Interviewer: Which surface of the target, a response regulatory domain-containing protein, does this nanobody cover?

The target: MTATILLIDDNAVQVATRQAILRRAGYYAIAVLNPKQALDQFQGSGFAAPIDLVITDHIMPGMNGSEFVSQLRQTQPLLPVLVISGLEEAEDEYTGLNVLFRLKPLPPDNLLASVDSLVAHPA

The starting nanobody: QVQLVESGGGMVQPGGSLRLSCAASGFTFSNYDMSWVRRAPGKGPEWVSSIDPDSTFTLYADSVKGRFTISRDNAKNTLYLQMNSLKPEDTALYYCAKLDGIIMGLLSDWGQGTQVTVSS

Backbone model:
């Protein structure tokens, strides 16, 4: 039915903008500013809804996207992941982690196309 | 101070109906996603249903789809759960929960719960 997307990004304006784009397109989007808290919820009682896709930024204080995804894969080997980065060279950090990697700027149409591809072909 | 007060629970027979209410205060209710979560005896919390501020999104656990309906009345600061075709496995303490908006997409505040008991 409705796909639920977890957005992880320490930039509150950027995450709010992406959340609005996703919700307008018919996806339920949950926003988290702290990747460590997101990991704790995957290991604990869970989120307010089952998560069908994770979208994470790469550069975040305390724990970057590659560290987050590495830990996520310990319990969620097949959950689709979209990584959005301003650093092209960061893609190498995701080798073997089964992610879709996209560079900033990622316009709304390209964001939605990437999301649609990932939720249509869950692992 | 956030307050969430659930009511409307009780004992019903299988196939019965109940309507739960959650009175919210201490925050701008109309700005927040809201959820129902339940805790069955000896089990951890189980997500039941969620609704966004404008009621554009209503989401349900597979176990309750087609039987439960979440709604909200922003003018009254009240969240509702209409529960139809109740089954013994629906027996639980039901909590209203506030999603912590954009900053923390996690359930942040909970009420004391209202007990629903479905038994013959």
């Amino acid at each position: 039915m409705t796909a639920t997307i977890l957005l992880i990004d320490d930039n509150a304006v950027q995450v709010a903008t992406r959340q609005a784009i996703l919700r307008r397109a018919g996806y339920y989007a949950i926003a988290v500013l702290n990747p460590k808290q997101a990991l704790d919820q995957f290991q604990g009682s869970g989120f307010a809804a089952p998560i069908d896709l994770v979208i994470t930024d790469h550069i975040m204080p305390g724990m970057n996207g590659s560290e987050f995804v590495s830990q996520l894969r310990q319990t969620q080997p097949l959950l689709p992941v979209l990584v959005i980065s301003g650093l092209e060279e960061a893609e190498d950090e995701y080798t073997g982690l089964n992610v879709l990697f996209r560079l900033k700027p990622l316009p709304p149409d390209n964001l939605l196309a990437s999301v649609d591809s990932l939720v249509a072909h869950p692992a | 101070q956030v307050q969430l007060v659930e009511s409307g629970g009780g004992m019903v027979q299988p196939g019965g109906s109940l309507r739960l209410s959650c009175a919210a205060s201490g925050f701008t209710f109309s700005n927040y996603d809201m959820s129902w979560v339940r805790r069955a005896p000896g089990k951890g919390p189980e997500w039941v249903s969620s609704i966004d501020p404008d009621s554009t999104f209503t989401l349900y656990a597979d176990s309750v789809k087609g039987r439960f309906t979440i709604s909200r009345d922003n003018a009254k600061n009240t969240l509702y759960l209409q529960m139809n075709s109740l089954k013994p496995e629906d027996t639980a303490l039901y909590y209203c929960a506030k999603l912590d908006g954009i900053i923390m997409g996690l359930l942040s505040d909970w009420g004391q719960g209202t007990q629903v008991t479905v038994s013959s």

Designer: It covers a strand and the neighbouring helices and loops. With each chain numbered sequentially, the nanobody's CDR1 and CDR2 loops meet target Arg23 and Tyr28, CDR3 runs along target Ala31 to Leu33, and framework Trp47 rests against the target's Ala48 loop. All structures and outcomes here are computer predictions, with nothing measured in a lab.

Interviewer: What do L59V and I103M do in the first round?

Designer: Computed binding goes down against the reference, meaning the best design so far. Binder Leu59 lies against target Thr2 and Tyr28, while binder Ile103 touches target Leu33 and shares a backbone hydrogen bond with it. Valine shortens one side chain and methionine makes the other more flexible, but the variant has no reliable placement, so either could be responsible.

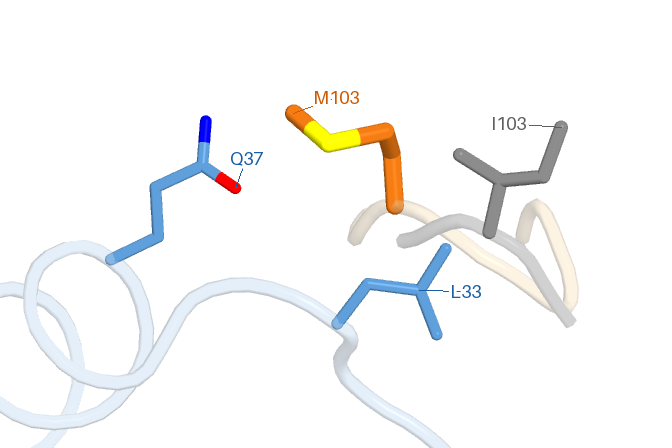
I103M overlaid on the earlier pose near target Leu33 and Gln37, with the old side chain gray, the new one orange and target residues blue. These views use one predicted model apiece and draw its polar contacts as dashes; the text counts only contacts that most of the models share.

Interviewer: And G101E with I103V?

Designer: That pair lowers computed binding. Gly101 in CDR3 makes no steady contact, but glutamate there may restrict the loop's shape, and valine offers target Leu33 less surface. Neither swap is kept.

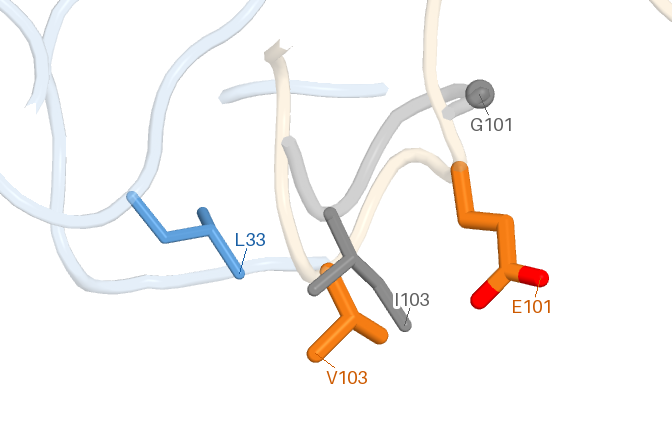
I103V and G101E, with target Leu33.

Interviewer: What about D52T alone?

Designer: Computed binding drops. Asp52 in CDR2 only grazes target Arg23, yet with threonine the complex becomes uncertain. A negative charge near that arginine may matter more than the light contact suggests.

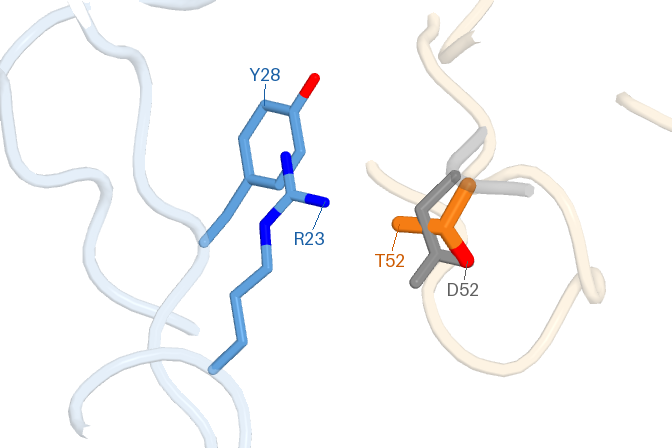
D52T beside target Arg23 and Tyr28.

Interviewer: How do D52W and I102F fare?

Designer: They bring computed binding down. Tryptophan removes the same charge, while phenylalanine enlarges a CDR3 residue that skims target Ala16, Gln19 and Ala31 to Leu33. The rings may crowd the interface, though no dependable structure confirms it.

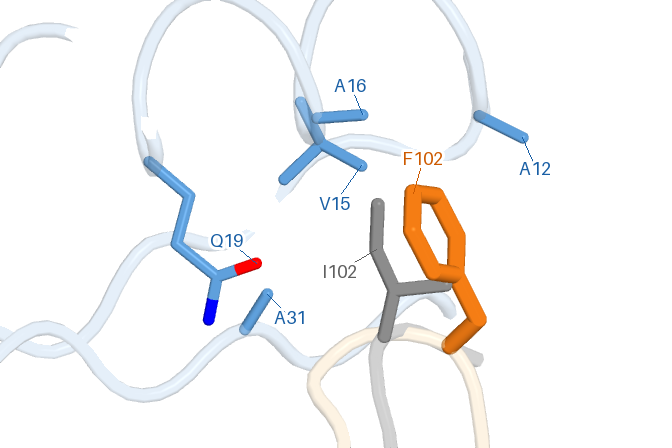
I102F among target Ala12, Ala16, Gln19 and Ala31.

Interviewer: What happens with S50R and L59I?

Designer: Computed binding falls sharply. The binder's small Ser50 hydrogen-bonds to the backbone of target Ala48, where a long, charged arginine probably struggles to fit. Isoleucine also changes the shape facing target Thr2 and Tyr28, so the blame cannot be assigned.

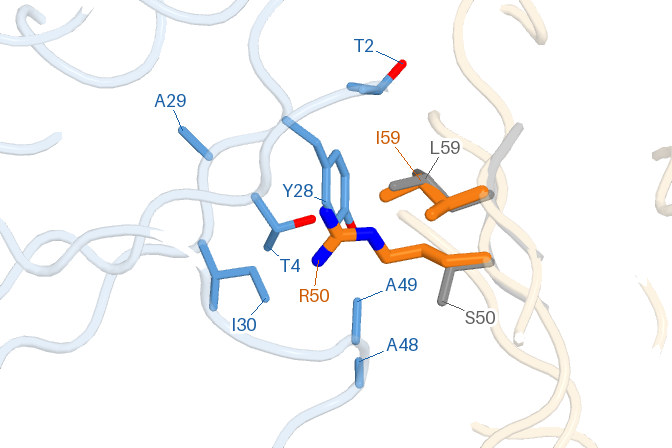
S50R and L59I overlaid on the earlier pose, near target Thr2, Tyr28 and Ala48.

Interviewer: And D33E with L106T?

Designer: There is a large drop in computed binding. Asp33 in CDR1 forms a salt bridge with target Arg23 and a hydrogen bond with target Tyr28. Glutamate keeps the charge but may overshoot those partners. Binder Leu106 nestles against target Val32, Gln41 and Phe47, a largely hydrophobic patch that the smaller, polar threonine may cover poorly. The starting design remains the reference.

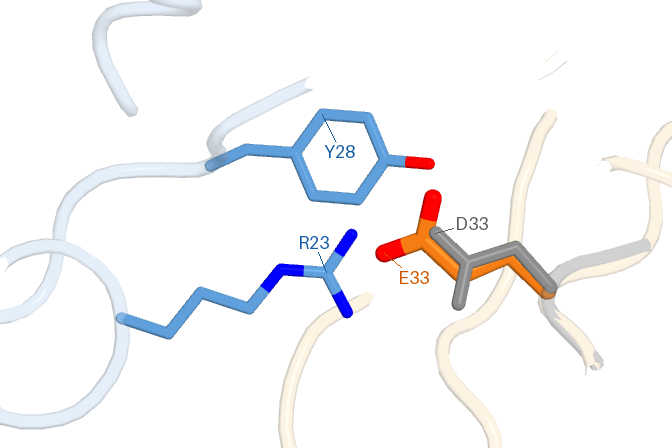
D33E overlaid on the earlier pose, with target Arg23 and Tyr28.

Interviewer: What does T56R do?

Designer: Computed binding goes up, making this the reference. Thr56 in CDR2 has no steady partner, whereas the longer arginine just reaches target Arg23 and Arg24. Binder Lys65 also gains contact with target Met1. Charge attraction cannot explain arginine meeting arginines, so added reach or a small shift in the pose seems likelier.

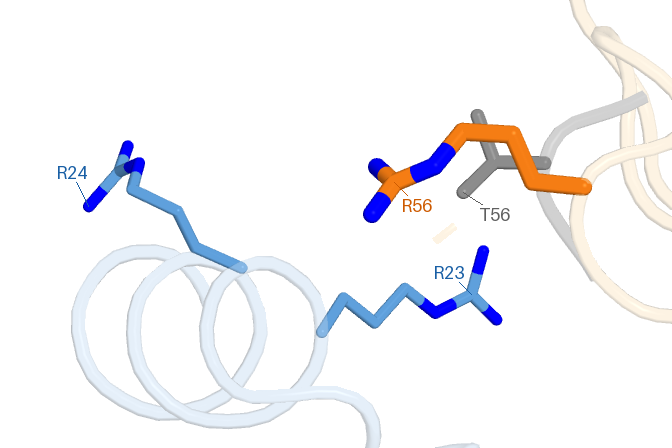
T56R near target Arg23 and Arg24.

Interviewer: From there, what about D52E and F57N?

Designer: Computed binding goes down steeply. Phe57 in CDR2 spreads its ring across target Thr2, Arg23 and Gly26 to Tyr28, and a small, polar asparagine is unlikely to replace that surface. Glutamate preserves the charge at binder position 52, but its extra length could also cost something.

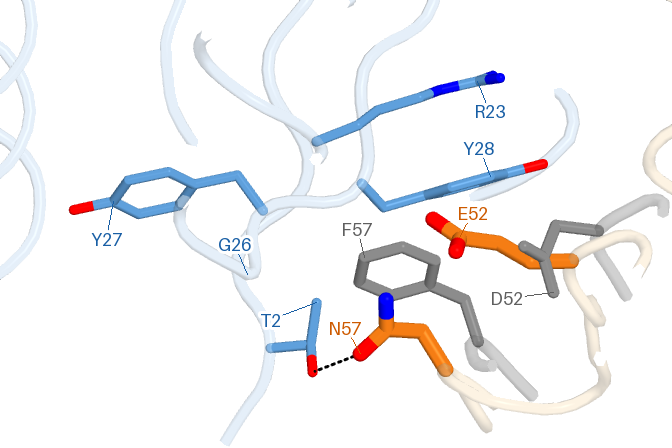
F57N and D52E, with target Thr2, Arg23 and Gly26 to Tyr28.

Interviewer: How does the round with F57I and L99E turn out?

Designer: Computed binding declines. Isoleucine is hydrophobic but lacks the flat ring. Leu99 in CDR3 touches target Ala48, so glutamate there may bury a charge without a partner. Both explanations are inferences, since the variant cannot be placed with confidence.

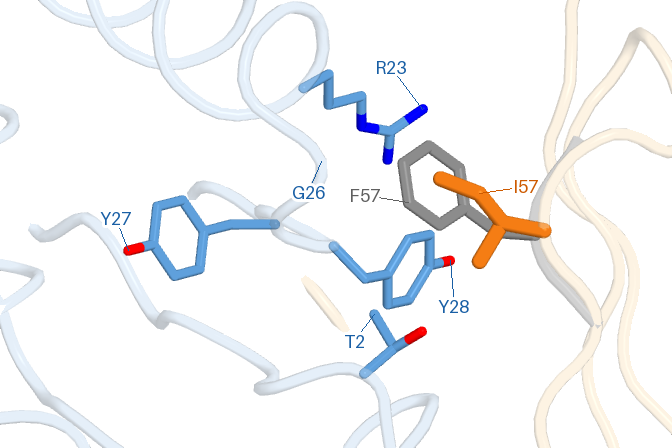
F57I overlaid on the earlier pose, against target Thr2, Arg23 and Tyr28.

Interviewer: What comes of I103N and L107I?

Designer: Computed binding rises, and both swaps are carried forward. In the reference, binder Ile103 leans on target Ala12. Asparagine instead lies against target Leu33 and hydrogen-bonds to its backbone, which an amide is well suited to do. Binder position 107 loses its faint contact with target Phe47 and Ala48, while binder Met104 gains contact with target Gln19 and a backbone hydrogen bond with target Ala31. CDR3 seems to settle differently, though neither swap can claim the gain alone.

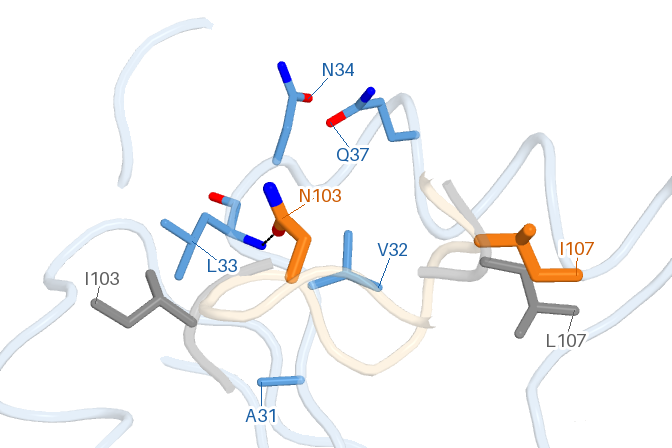
I103N and L107I, with the old binder overlaid on the new pose near target Ala31, Leu33 and Gln37.

Interviewer: And P53E with F57W?

Designer: Computed binding drops a long way. Binder Pro53 only brushes target Arg23, but its rigidity may hold CDR2 in shape. Tryptophan stays aromatic, yet may be too large for phenylalanine's seat by target Tyr28.

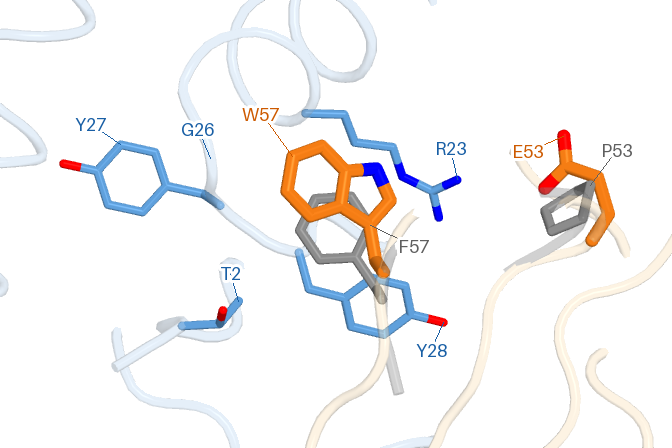
F57W and P53E, with target Thr2, Arg23 and Tyr28.

Interviewer: What if F57W comes with N103M?

Designer: Computed binding again falls heavily, leaving no trustworthy pose. Methionine cannot make asparagine's side-chain hydrogen bond to target Leu33. Two large losses cast suspicion on tryptophan, although it has a companion swap each time.

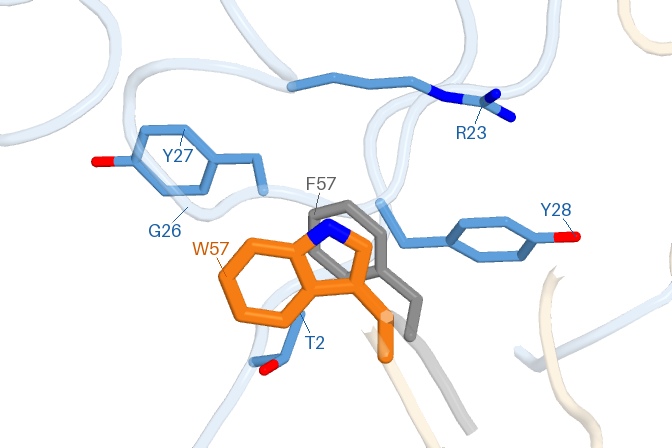
F57W against target Thr2, Arg23 and Gly26 to Tyr28.

Interviewer: How about S35V and L106K?

Designer: Computed binding goes up, and this becomes the reference. At position 35 in CDR1, valine grazes target Ala48 much as serine does. Lysine gives up leucine's packing against target Val32, Gln37 and Gln41, keeping only a light touch on Gln37. Meanwhile, binder Asn103 gains a hydrogen bond to target Gln37, and the backbone of binder Gly105 gains one to target Gln41. Those bonds may compensate, as the swapped residues' own contacts do not explain the rise.

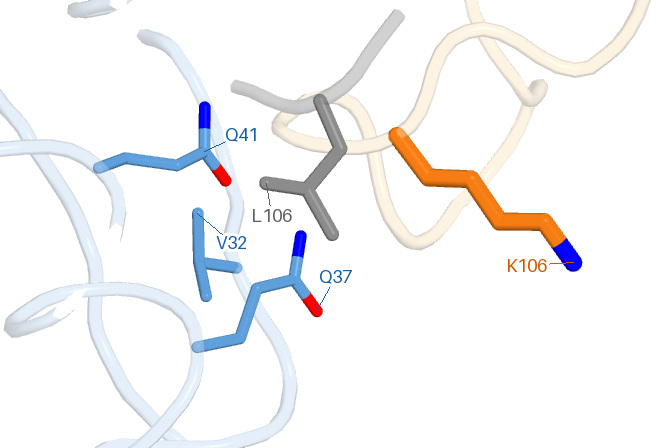
L106K beside target Val32, Gln37 and Gln41.

Interviewer: What follows from I102V and M104R?

Designer: Computed binding goes far down. Binder Ile102 touches target Ala12 and Leu33, and valine keeps only Leu33. At binder position 104, arginine retains the backbone bond with target Ala31 but trades methionine's contact with target Ile30 for packing and a hydrogen bond with target Gln19. The lost hydrophobic contacts may outweigh the new polar one.

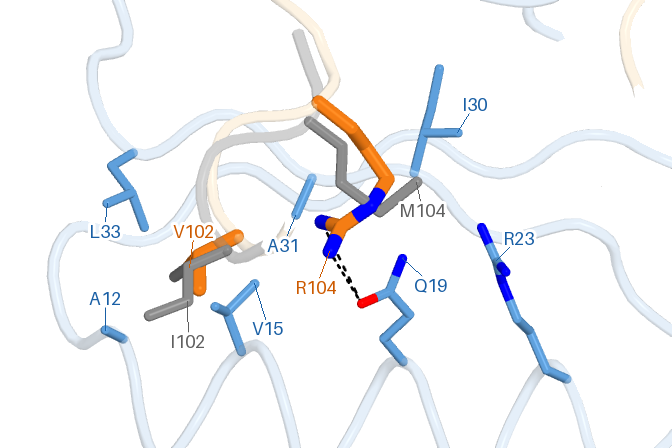
M104R and I102V among target Ala12, Gln19, Ile30 and Leu33.

Interviewer: And L99V with K106L?

Designer: Computed binding climbs, so both swaps enter the reference. Binder Val99 still touches target Ala48, and the returning Leu106 covers target Val32, Gln41 and Phe47, plausibly a better match than lysine. Binder Pro45 and Leu59 pick up target Ser45 and Thr2, respectively, and binder Gly105 trades its bond to target Gln41 for one to the Ala48 backbone. Binder Trp47 stops packing against target Ala48, and binder Ile102 leaves target Leu33. With so much shifting, the credit belongs to the pair.

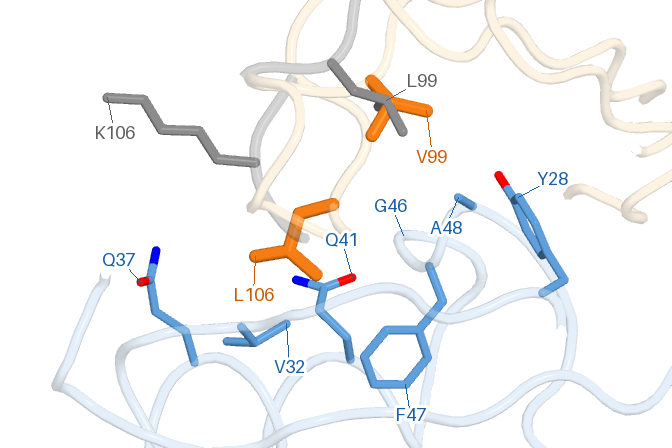
K106L and L99V, with target Val32, Gln41, Phe47 and Ala48.

Interviewer: What do I102Y and M104W do?

Designer: They send computed binding sharply down. Binder Ile102's backbone hydrogen bond to target Gln19 disappears, and tyrosine merely skims target Leu33. Tryptophan makes a backbone bond with target Ala31, where methionine only brushes target Ala31, Leu33 and Gln37. Despite that bond, two bulky rings may disturb how CDR3 sits.

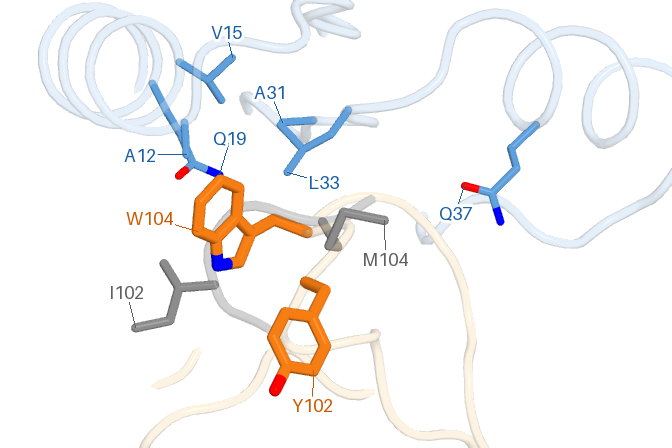
M104W and I102Y near target Gln19, Ala31, Leu33 and Gln37.

Interviewer: Which design ranks highest overall?

Designer: The one carrying S35V, T56R, L99V, I103N and L107I. Its computed binding is far above the start's, and its interface is confidently predicted.

Its sequence: QVQLVESGGGMVQPGGSLRLSCAASGFTFSNYDMVWVRRAPGKGPEWVSSIDPDSRFTLYADSVKGRFTISRDNAKNTLYLQMNSLKPEDTALYYCAKVDGINMGLISDWGQGTQVTVSS

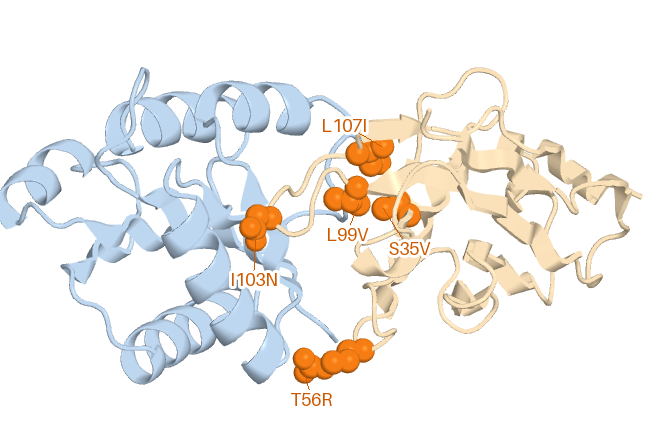
The whole final complex, with the target pale blue, the binder pale orange and side chains that differ from the start as orange spheres.

Interviewer: So what does this target want from a binder?

Designer: Around target Arg23 and Tyr28, the predictions favor short acids at binder positions 33 and 52, phenylalanine at 57 and leucine at 59. They also favor binder Arg56, which in this design hydrogen-bonds to the backbone of target Arg23.

At the target's Ala48 loop, they favor hydrogen bonds from binder Trp47 and Ser50, with compact valines at 35 and 99. In CDR3, Leu106 supplies hydrophobic packing, while the backbones of Ile102, Gly105 and Ile107 supply hydrogen bonds. Binder Asn103 belongs to a favored pair, though it has no steady contact in the final complex.

The predictions argue against large rings at binder positions 102 and 104, new charges at 50, 99 and 104, and replacing Phe57. Most of that evidence comes from paired swaps, so the clearest single-position preferences are aspartate over threonine at 52 and arginine over threonine at 56.